Designing an antibody against a KH domain-containing protein

The target is a KH domain-containing protein from Gloeobacterales: MVVNPDSVRPDYRQLTIFLVKPLLDSPEQLVVSSETTLGGRRIRLRIAFDGEDKGRVFGRGGRTINAIRALVECAGRAAEQDVNLEVYE

The starting antibody Fv, numbered sequentially along each chain: VH: QVQLVQSGSEVKKPGASVTVSCKASGYTKKGNFIHWVRQAPGQGLEWIGWINPKLGVTNYGQKFEDRVSMTRETSISTAYMELRSLRSDDTAVYYCLTRVRRRGQYSVYWGQGTLVTVSS VL: DIQMTQSPSTLSASVGDRVTITCRASQTINNYLAWYQQKPGKAPNILIYKASKLVNGVPARFSGGGSGTEFTLTISGLQPDDFATYYCQQLLSETYTFGQGTKVEIK

Predicted starting complex, target first:
């Protein structure tokens, strides 16, 4: 992911794709959606993937998905945005 | 296991639209993409787009983006592809397909194909 | 869109031959490539996914290789049932492009 010098806000959808897609055995089933509210201050990211990839995405004790969530949320805080990542179910 | 049954063949005039349906039966996950692929007579396979039936999210090939719409009706497990502004080079067999991974086994199920003929 | 180029376009071979079909991607697709076989009048059947993984029920004479931008499908000991057209497809990008196909004909 490349940050444009003229943009102070990351492309959270592309960041999420970058972090999740390498974990998948079926990357072609990945969906990442982004919803922006509160004038751009709140970003809701939602991901879906093949159920057989659930273990790979979540990791042991949910550690992998929580690390991904933390990275995305941290990028959001640096840009003064409230970014939330959810798994569709 | 999974069976995809498509609507019947169609003959259309240039400028018209066509809608092809694809009904899934057997065990399918609602989140499995339905892809649409076509094959003109004597030609190779051409990917058109996909829809995620659970979410309603779509993605189309650049060639088709302004002429295709993919929708679904989850209550009857059916996906639809509409192709607008038809021209003679849209004559092809149109297939739907889905990819299923279950217990480590990878399968791809194709519909039987729908011939769309565009002639003046 | 990622362009997929197959070679050769047509291949003449005899029963028992070892044949190799090549597929090249315009950019890296890692190992996210599938191979399909199609016989006249029928929908394609998948043979191989993730470049080298044989789909259950596909004869062992089929094998896939390569990664990145260059991939091969090899048929060791061609059988009469193998005369068909073969397609590669990349599965990494959001627009899932096919190669143009390779027709394997009886010599």

All structures and outcomes here are model predictions, not experimental results.

Problem: Round 1 puts aspartate in place of heavy Phe33 (CDR-H1), which contacts target Gln29 and Val31, and tyrosine in place of heavy Lys54 (CDR-H2), which hydrogen-bonds to target Glu89's backbone. Is predicted binding lost?

Solution: Yes, it declines, so the starting design remains the parent. Tyr54 rests against target Tyr88, but Asp33 only grazes the target. A charge probably suits Val31 poorly, though either mutation could be responsible.

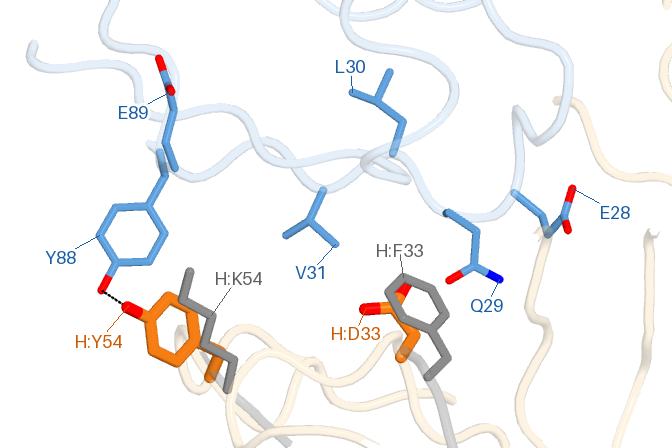
Aspartate at heavy 33 and tyrosine at heavy 54 near target Gln29, Val31 and Tyr88, with old side chains gray, new ones orange and target residues blue. Dashes in these pictures mark polar contacts in a single prediction; the text goes by what most predictions agree on, which may be fewer bonds.

Problem: Round 2 puts histidine in place of heavy Asn52 (CDR-H2), against target Val31, and arginine in place of heavy Tyr106 (CDR-H3), which grazes target Glu28. This would impair predicted recognition. True?

Solution: Not true; it would improve, and both mutations enter the parent. His52 keeps the Val31 contact, while Arg106 bonds with target Asp25 and Ser26, including a salt bridge to Asp25. Charge pairing plausibly helps, but neither mutation is tested alone.

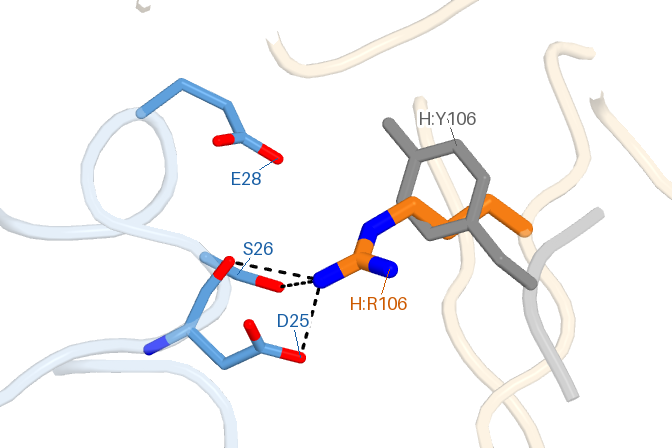
Arginine at heavy 106 with target Asp25, Ser26 and Glu28.

Problem: Round 3 puts tyrosine in place of heavy Arg99 and alanine in place of heavy Gly104, CDR-H3 residues making backbone hydrogen bonds with target Gln29 and Glu52 respectively. Better, worse or equivalent?

Solution: A far worse predicted binder. Tyr99 keeps its bond and meets target Glu28, but heavy residues 101, 103 and 104 all lose bonds to target Glu52, suggesting a disturbed loop.

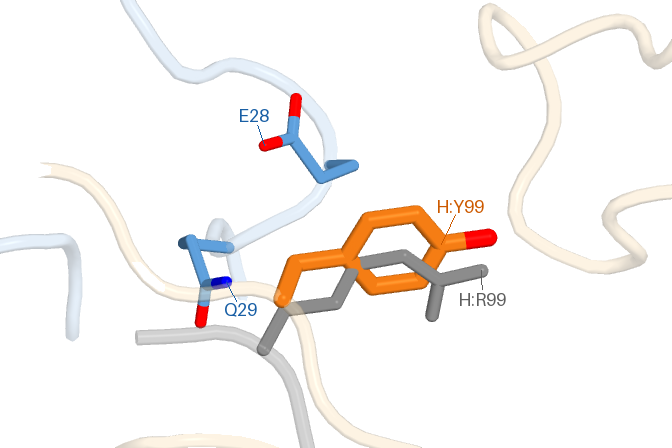
Tyrosine at heavy 99 with target Glu28 and Gln29.

Problem: Round 4 puts aspartate in place of heavy Val57 (CDR-H2), which lies against target Val31 and Ser33. Is predicted binding lost?

Solution: No, it's preserved, and the parent stands. Asp57 keeps both contacts and hydrogen-bonds to Ser33, without evident benefit.

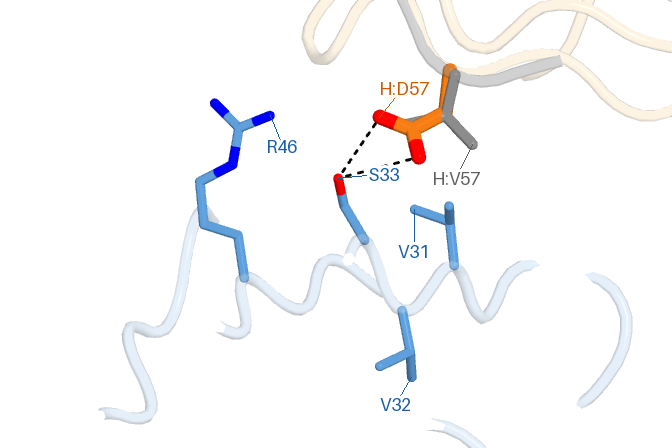
Aspartate at heavy 57 with target Val31 and Ser33.

Problem: Round 5 puts leucine in place of heavy Phe33, which covers target Gln29, Leu30 and Val31. Predicted recognition would suffer. True?

Solution: Not true; it would improve, and Leu33 joins the parent. It touches Gln29 and Val31 and restores a backbone hydrogen bond to Gln29, while heavy Asn32, Arg99 and Arg106 gain contacts. A smaller hydrophobic side chain may let the loops settle closer.

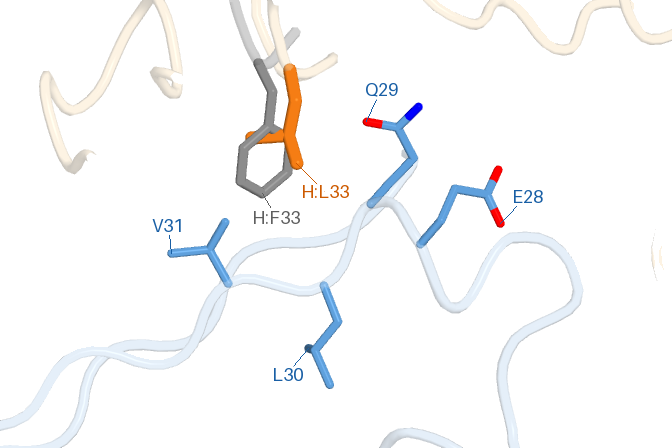
Leucine at heavy 33 with target Gln29, Leu30 and Val31.

Problem: Round 6 puts aspartate in place of heavy Val57, which touches target Val31 in the new parent. Is the predicted binder better, worse or equivalent?

Solution: Equivalent, so valine stays. Asp57 meets target Val31 and Ser33; the position seems tolerant.

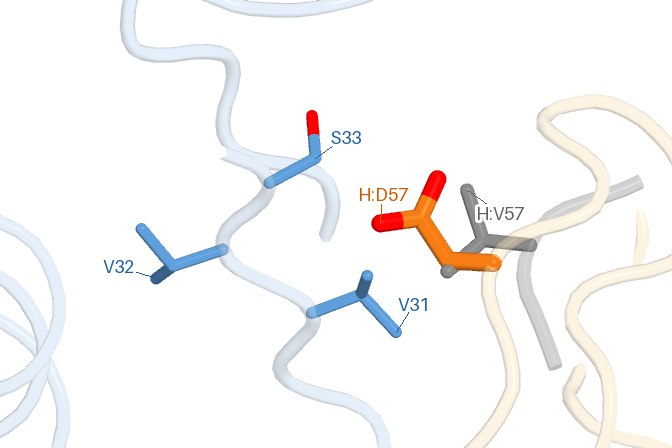
Aspartate at heavy 57 beside target Val31 and Ser33.

Problem: Round 7 puts isoleucine in place of heavy Leu33, on target Gln29 and Val31, and glycine in place of heavy Arg106, bonded to target Asp25, Ser26 and Glu28. Is predicted binding lost?

Solution: Yes, it declines sharply. Ile33 reproduces leucine's contacts, whereas Gly106 makes no lasting ones. The missing arginine is the likelier cause, even though heavy Arg99 takes up Ser26 and Glu28.

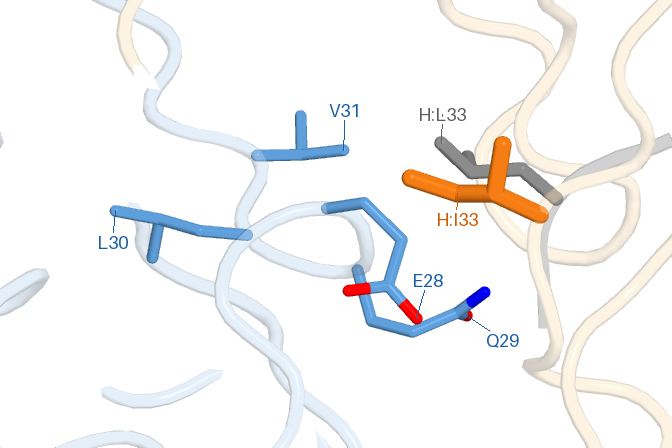
Isoleucine at heavy 33 with target Gln29 and Val31.

Problem: Round 8 puts phenylalanine in place of heavy Leu55 (CDR-H2), which rests on target Tyr88. This would impair predicted recognition. True?

Solution: Not true; it stays steady, and leucine remains. Phe55 also reaches target Ala48 and Glu89, but heavy His52 leaves target Val31, perhaps offsetting that gain.

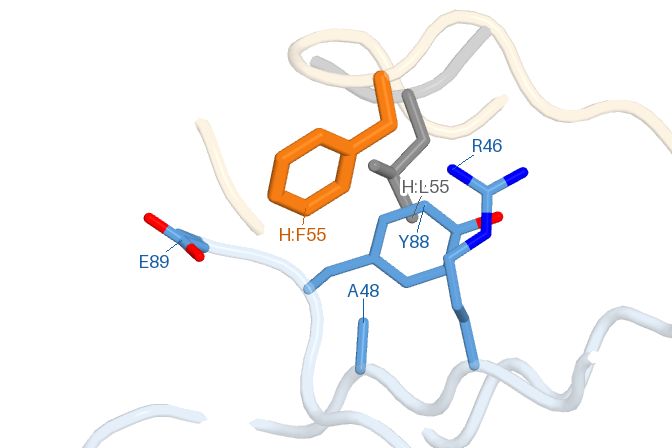
Phenylalanine at heavy 55 with target Ala48, Tyr88 and Glu89.

Problem: Round 9 puts tyrosine in place of heavy Lys29 (CDR-H1), which has no stable contact, lysine in place of heavy Asn32, against target Gln29, and asparagine in place of heavy Arg101 (CDR-H3), salt-bridged to target Asp25, Glu52 and Asp53. Better, worse or equivalent?

Solution: Predicted equivalent, so none is kept. Tyr29 stays clear, and Asn101 hydrogen-bonds to target Asp25 and Ser26. Lys32 pairing with target Asp50, plus relief of repulsion from target Arg56, may compensate for the lost salt bridges.

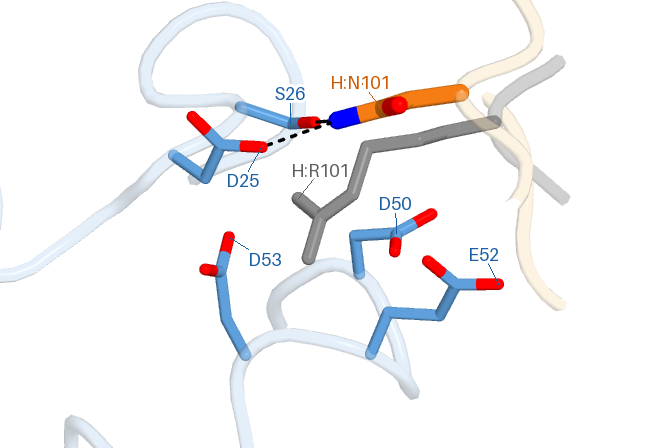
Asparagine at heavy 101 with target Asp25, Ser26, Glu52 and Asp53.

Problem: Round 10 puts asparagine in place of heavy Arg102 (CDR-H3), which brushes target Glu52. Is predicted binding lost?

Solution: No, it's preserved, and the parent stands. Asn102 is equally peripheral, so this charge apparently matters little.

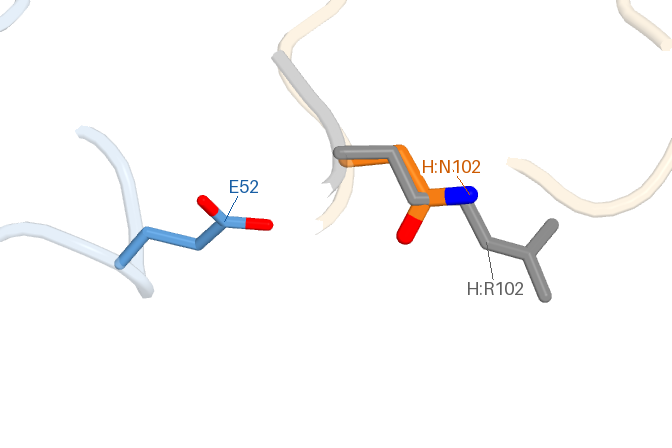
Asparagine at heavy 102 with target Glu52.

Problem: Round 11 puts asparagine in place of heavy His52, glutamine in place of heavy Lys54 and lysine in place of heavy Arg106. The originals contact target Val31, Tyr88 and the Asp25 region respectively. Predicted recognition would suffer. True?

Solution: True, it would be impaired. Asn52 hardly reaches Val31, and Gln54 loses contact. Lys106 holds target Glu28 and the Asp25 backbone but loses the Asp25 salt bridge and Ser26 bond. Any of these losses could contribute.

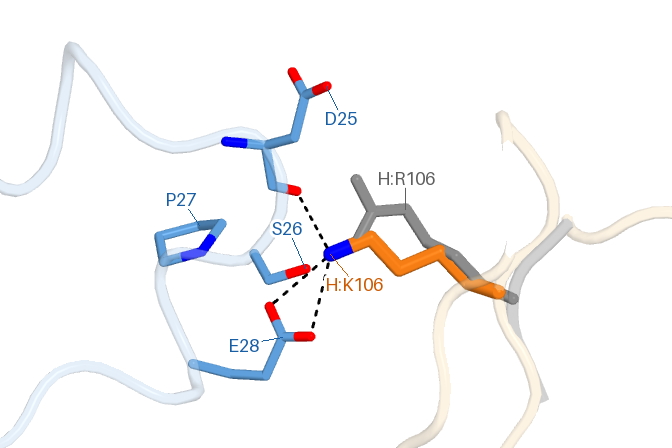
Lysine at heavy 106 with target Asp25, Ser26 and Glu28, the old binder overlaid on the new pose.

Problem: Round 12 puts isoleucine in place of heavy Val100 (CDR-H3), which lacks lasting contacts, and tryptophan in place of light Leu92 (CDR-L3), which makes a backbone hydrogen bond with target Lys21. Better, worse or equivalent?

Solution: Predicted equivalent; neither is kept. Ile100 stays clear, and Trp92 keeps the bond and leans on Lys21, with no apparent reward for its bulk.

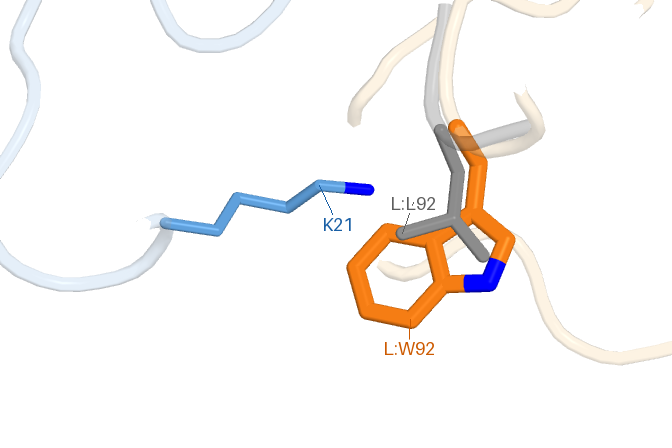
Tryptophan at light 92 with target Lys21.

Problem: Round 13 puts threonine in place of heavy Leu33, which sits on target Gln29 and Val31. Is predicted binding lost?

Solution: Yes, it declines. Thr33 only skims those residues and loses the backbone bond to Gln29. Like aspartate, it is probably too short and polar here.

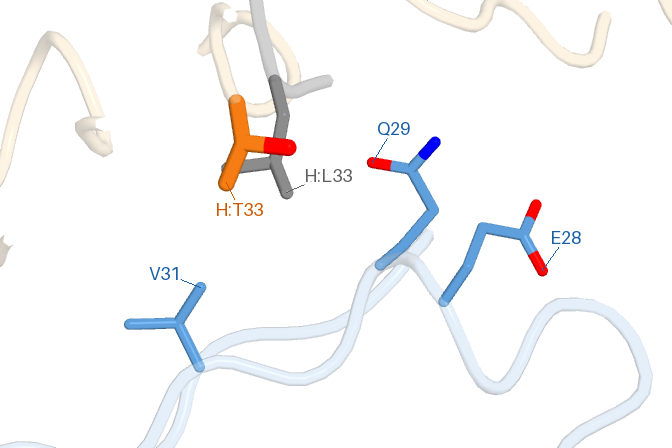
Threonine at heavy 33 with target Glu28, Gln29 and Val31.

Problem: Round 14 puts isoleucine in place of heavy Gly31 (CDR-H1), which has no stable contact, and aspartate in place of both heavy Val57, on target Val31, and heavy Gly104, grazing target Glu52. This would impair predicted recognition. True?

Solution: Not true; it would improve, and all three enter the parent. Ile31 stays clear, Asp57 keeps its contact, and Asp104 sits near the like charge of target Asp25, none of which explains the gain. Heavy Lys30 now pairs with Glu52 and heavy Asn32 hydrogen-bonds to target Asp50, so CDR-H1 may have shifted favorably.

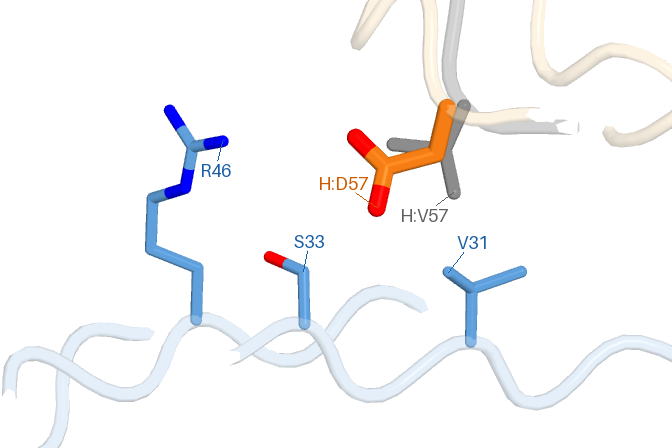
Aspartate at heavy 57 with target Val31, Ser33 and Arg46.

Problem: Round 15 puts glutamine in place of heavy Asp57, on target Val31, and tyrosine in place of heavy Arg102, brushing target Glu52. Better, worse or equivalent?

Solution: Predicted equivalent, so the parent stands. Gln57 touches target Val31 and Ser33, and Tyr102 remains marginal. Both positions again look permissive.

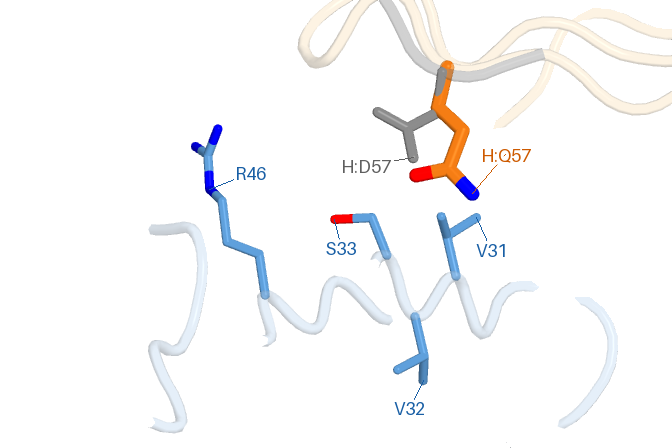
Glutamine at heavy 57 with target Val31 and Ser33.

Problem: Round 16 puts arginine in place of heavy Gln105 (CDR-H3), which lacks lasting contacts, methionine in place of heavy Arg106, paired with target Asp25, and leucine in place of light Tyr96 (CDR-L3), hydrogen-bonded to target Glu28's backbone. Is predicted binding lost?

Solution: Yes, it declines. None of the new residues holds a contact, and light Glu94 loses its salt bridge to target Arg13. Removing two polar anchors is the likely cost.

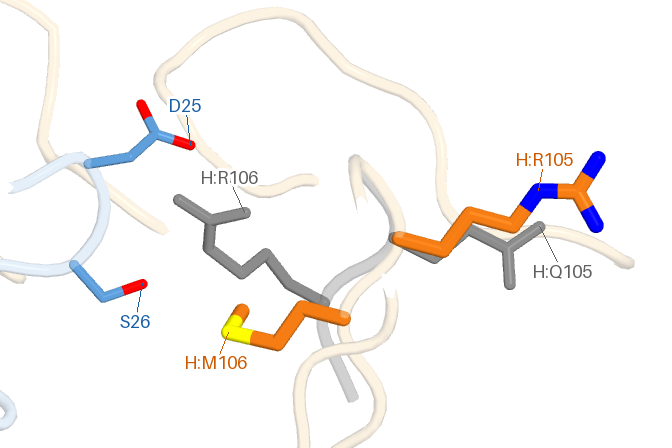
Methionine at heavy 106 and arginine at heavy 105 with target Asp25 and Ser26.

The best design comes from round 14 and is predicted to bind far better than the start, with a confidently modelled interface. It carries heavy Ile31, Leu33, His52, Asp57, Asp104 and Arg106.

Its sequence: VH: QVQLVQSGSEVKKPGASVTVSCKASGYTKKINLIHWVRQAPGQGLEWIGWIHPKLGDTNYGQKFEDRVSMTRETSISTAYMELRSLRSDDTAVYYCLTRVRRRDQRSVYWGQGTLVTVSS VL: DIQMTQSPSTLSASVGDRVTITCRASQTINNYLAWYQQKPGKAPNILIYKASKLVNGVPARFSGGGSGTEFTLTISGLQPDDFATYYCQQLLSETYTFGQGTKVEIK

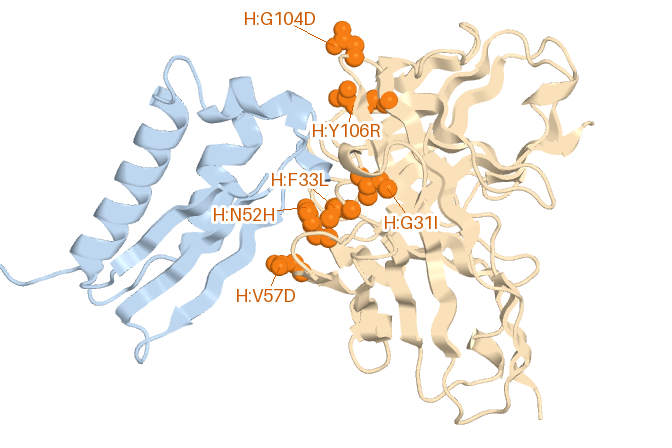
The final complex, target pale blue and binder pale orange, with side chains that differ from the start as orange spheres.

The predictions favor positive, hydrogen-bonding side chains around target Asp25 and Ser26, supplied by heavy Arg106, heavy Arg101 and light Lys50. Every design replacing Arg106 fares worse, though always alongside other mutations. Near target Gln29 and Val31, they favor a medium-sized hydrophobic residue at heavy 33, with leucine beating phenylalanine and threonine.

Heavy His52 and Leu55 cover target Val31, Ala48 and Tyr88, while heavy Lys30 and Asn32 meet target Glu52 and Asp50. Light Glu94 and Tyr96 add polar links to target Arg13 and Glu28. Heavy 57 and 102 tolerate varied side chains, and extra bulk at heavy 55 or light 92 brings no predicted gain. The predictions argue against short polar residues at heavy 33, removing the arginine at heavy 106, and combining tyrosine at heavy 99 with alanine at heavy 104.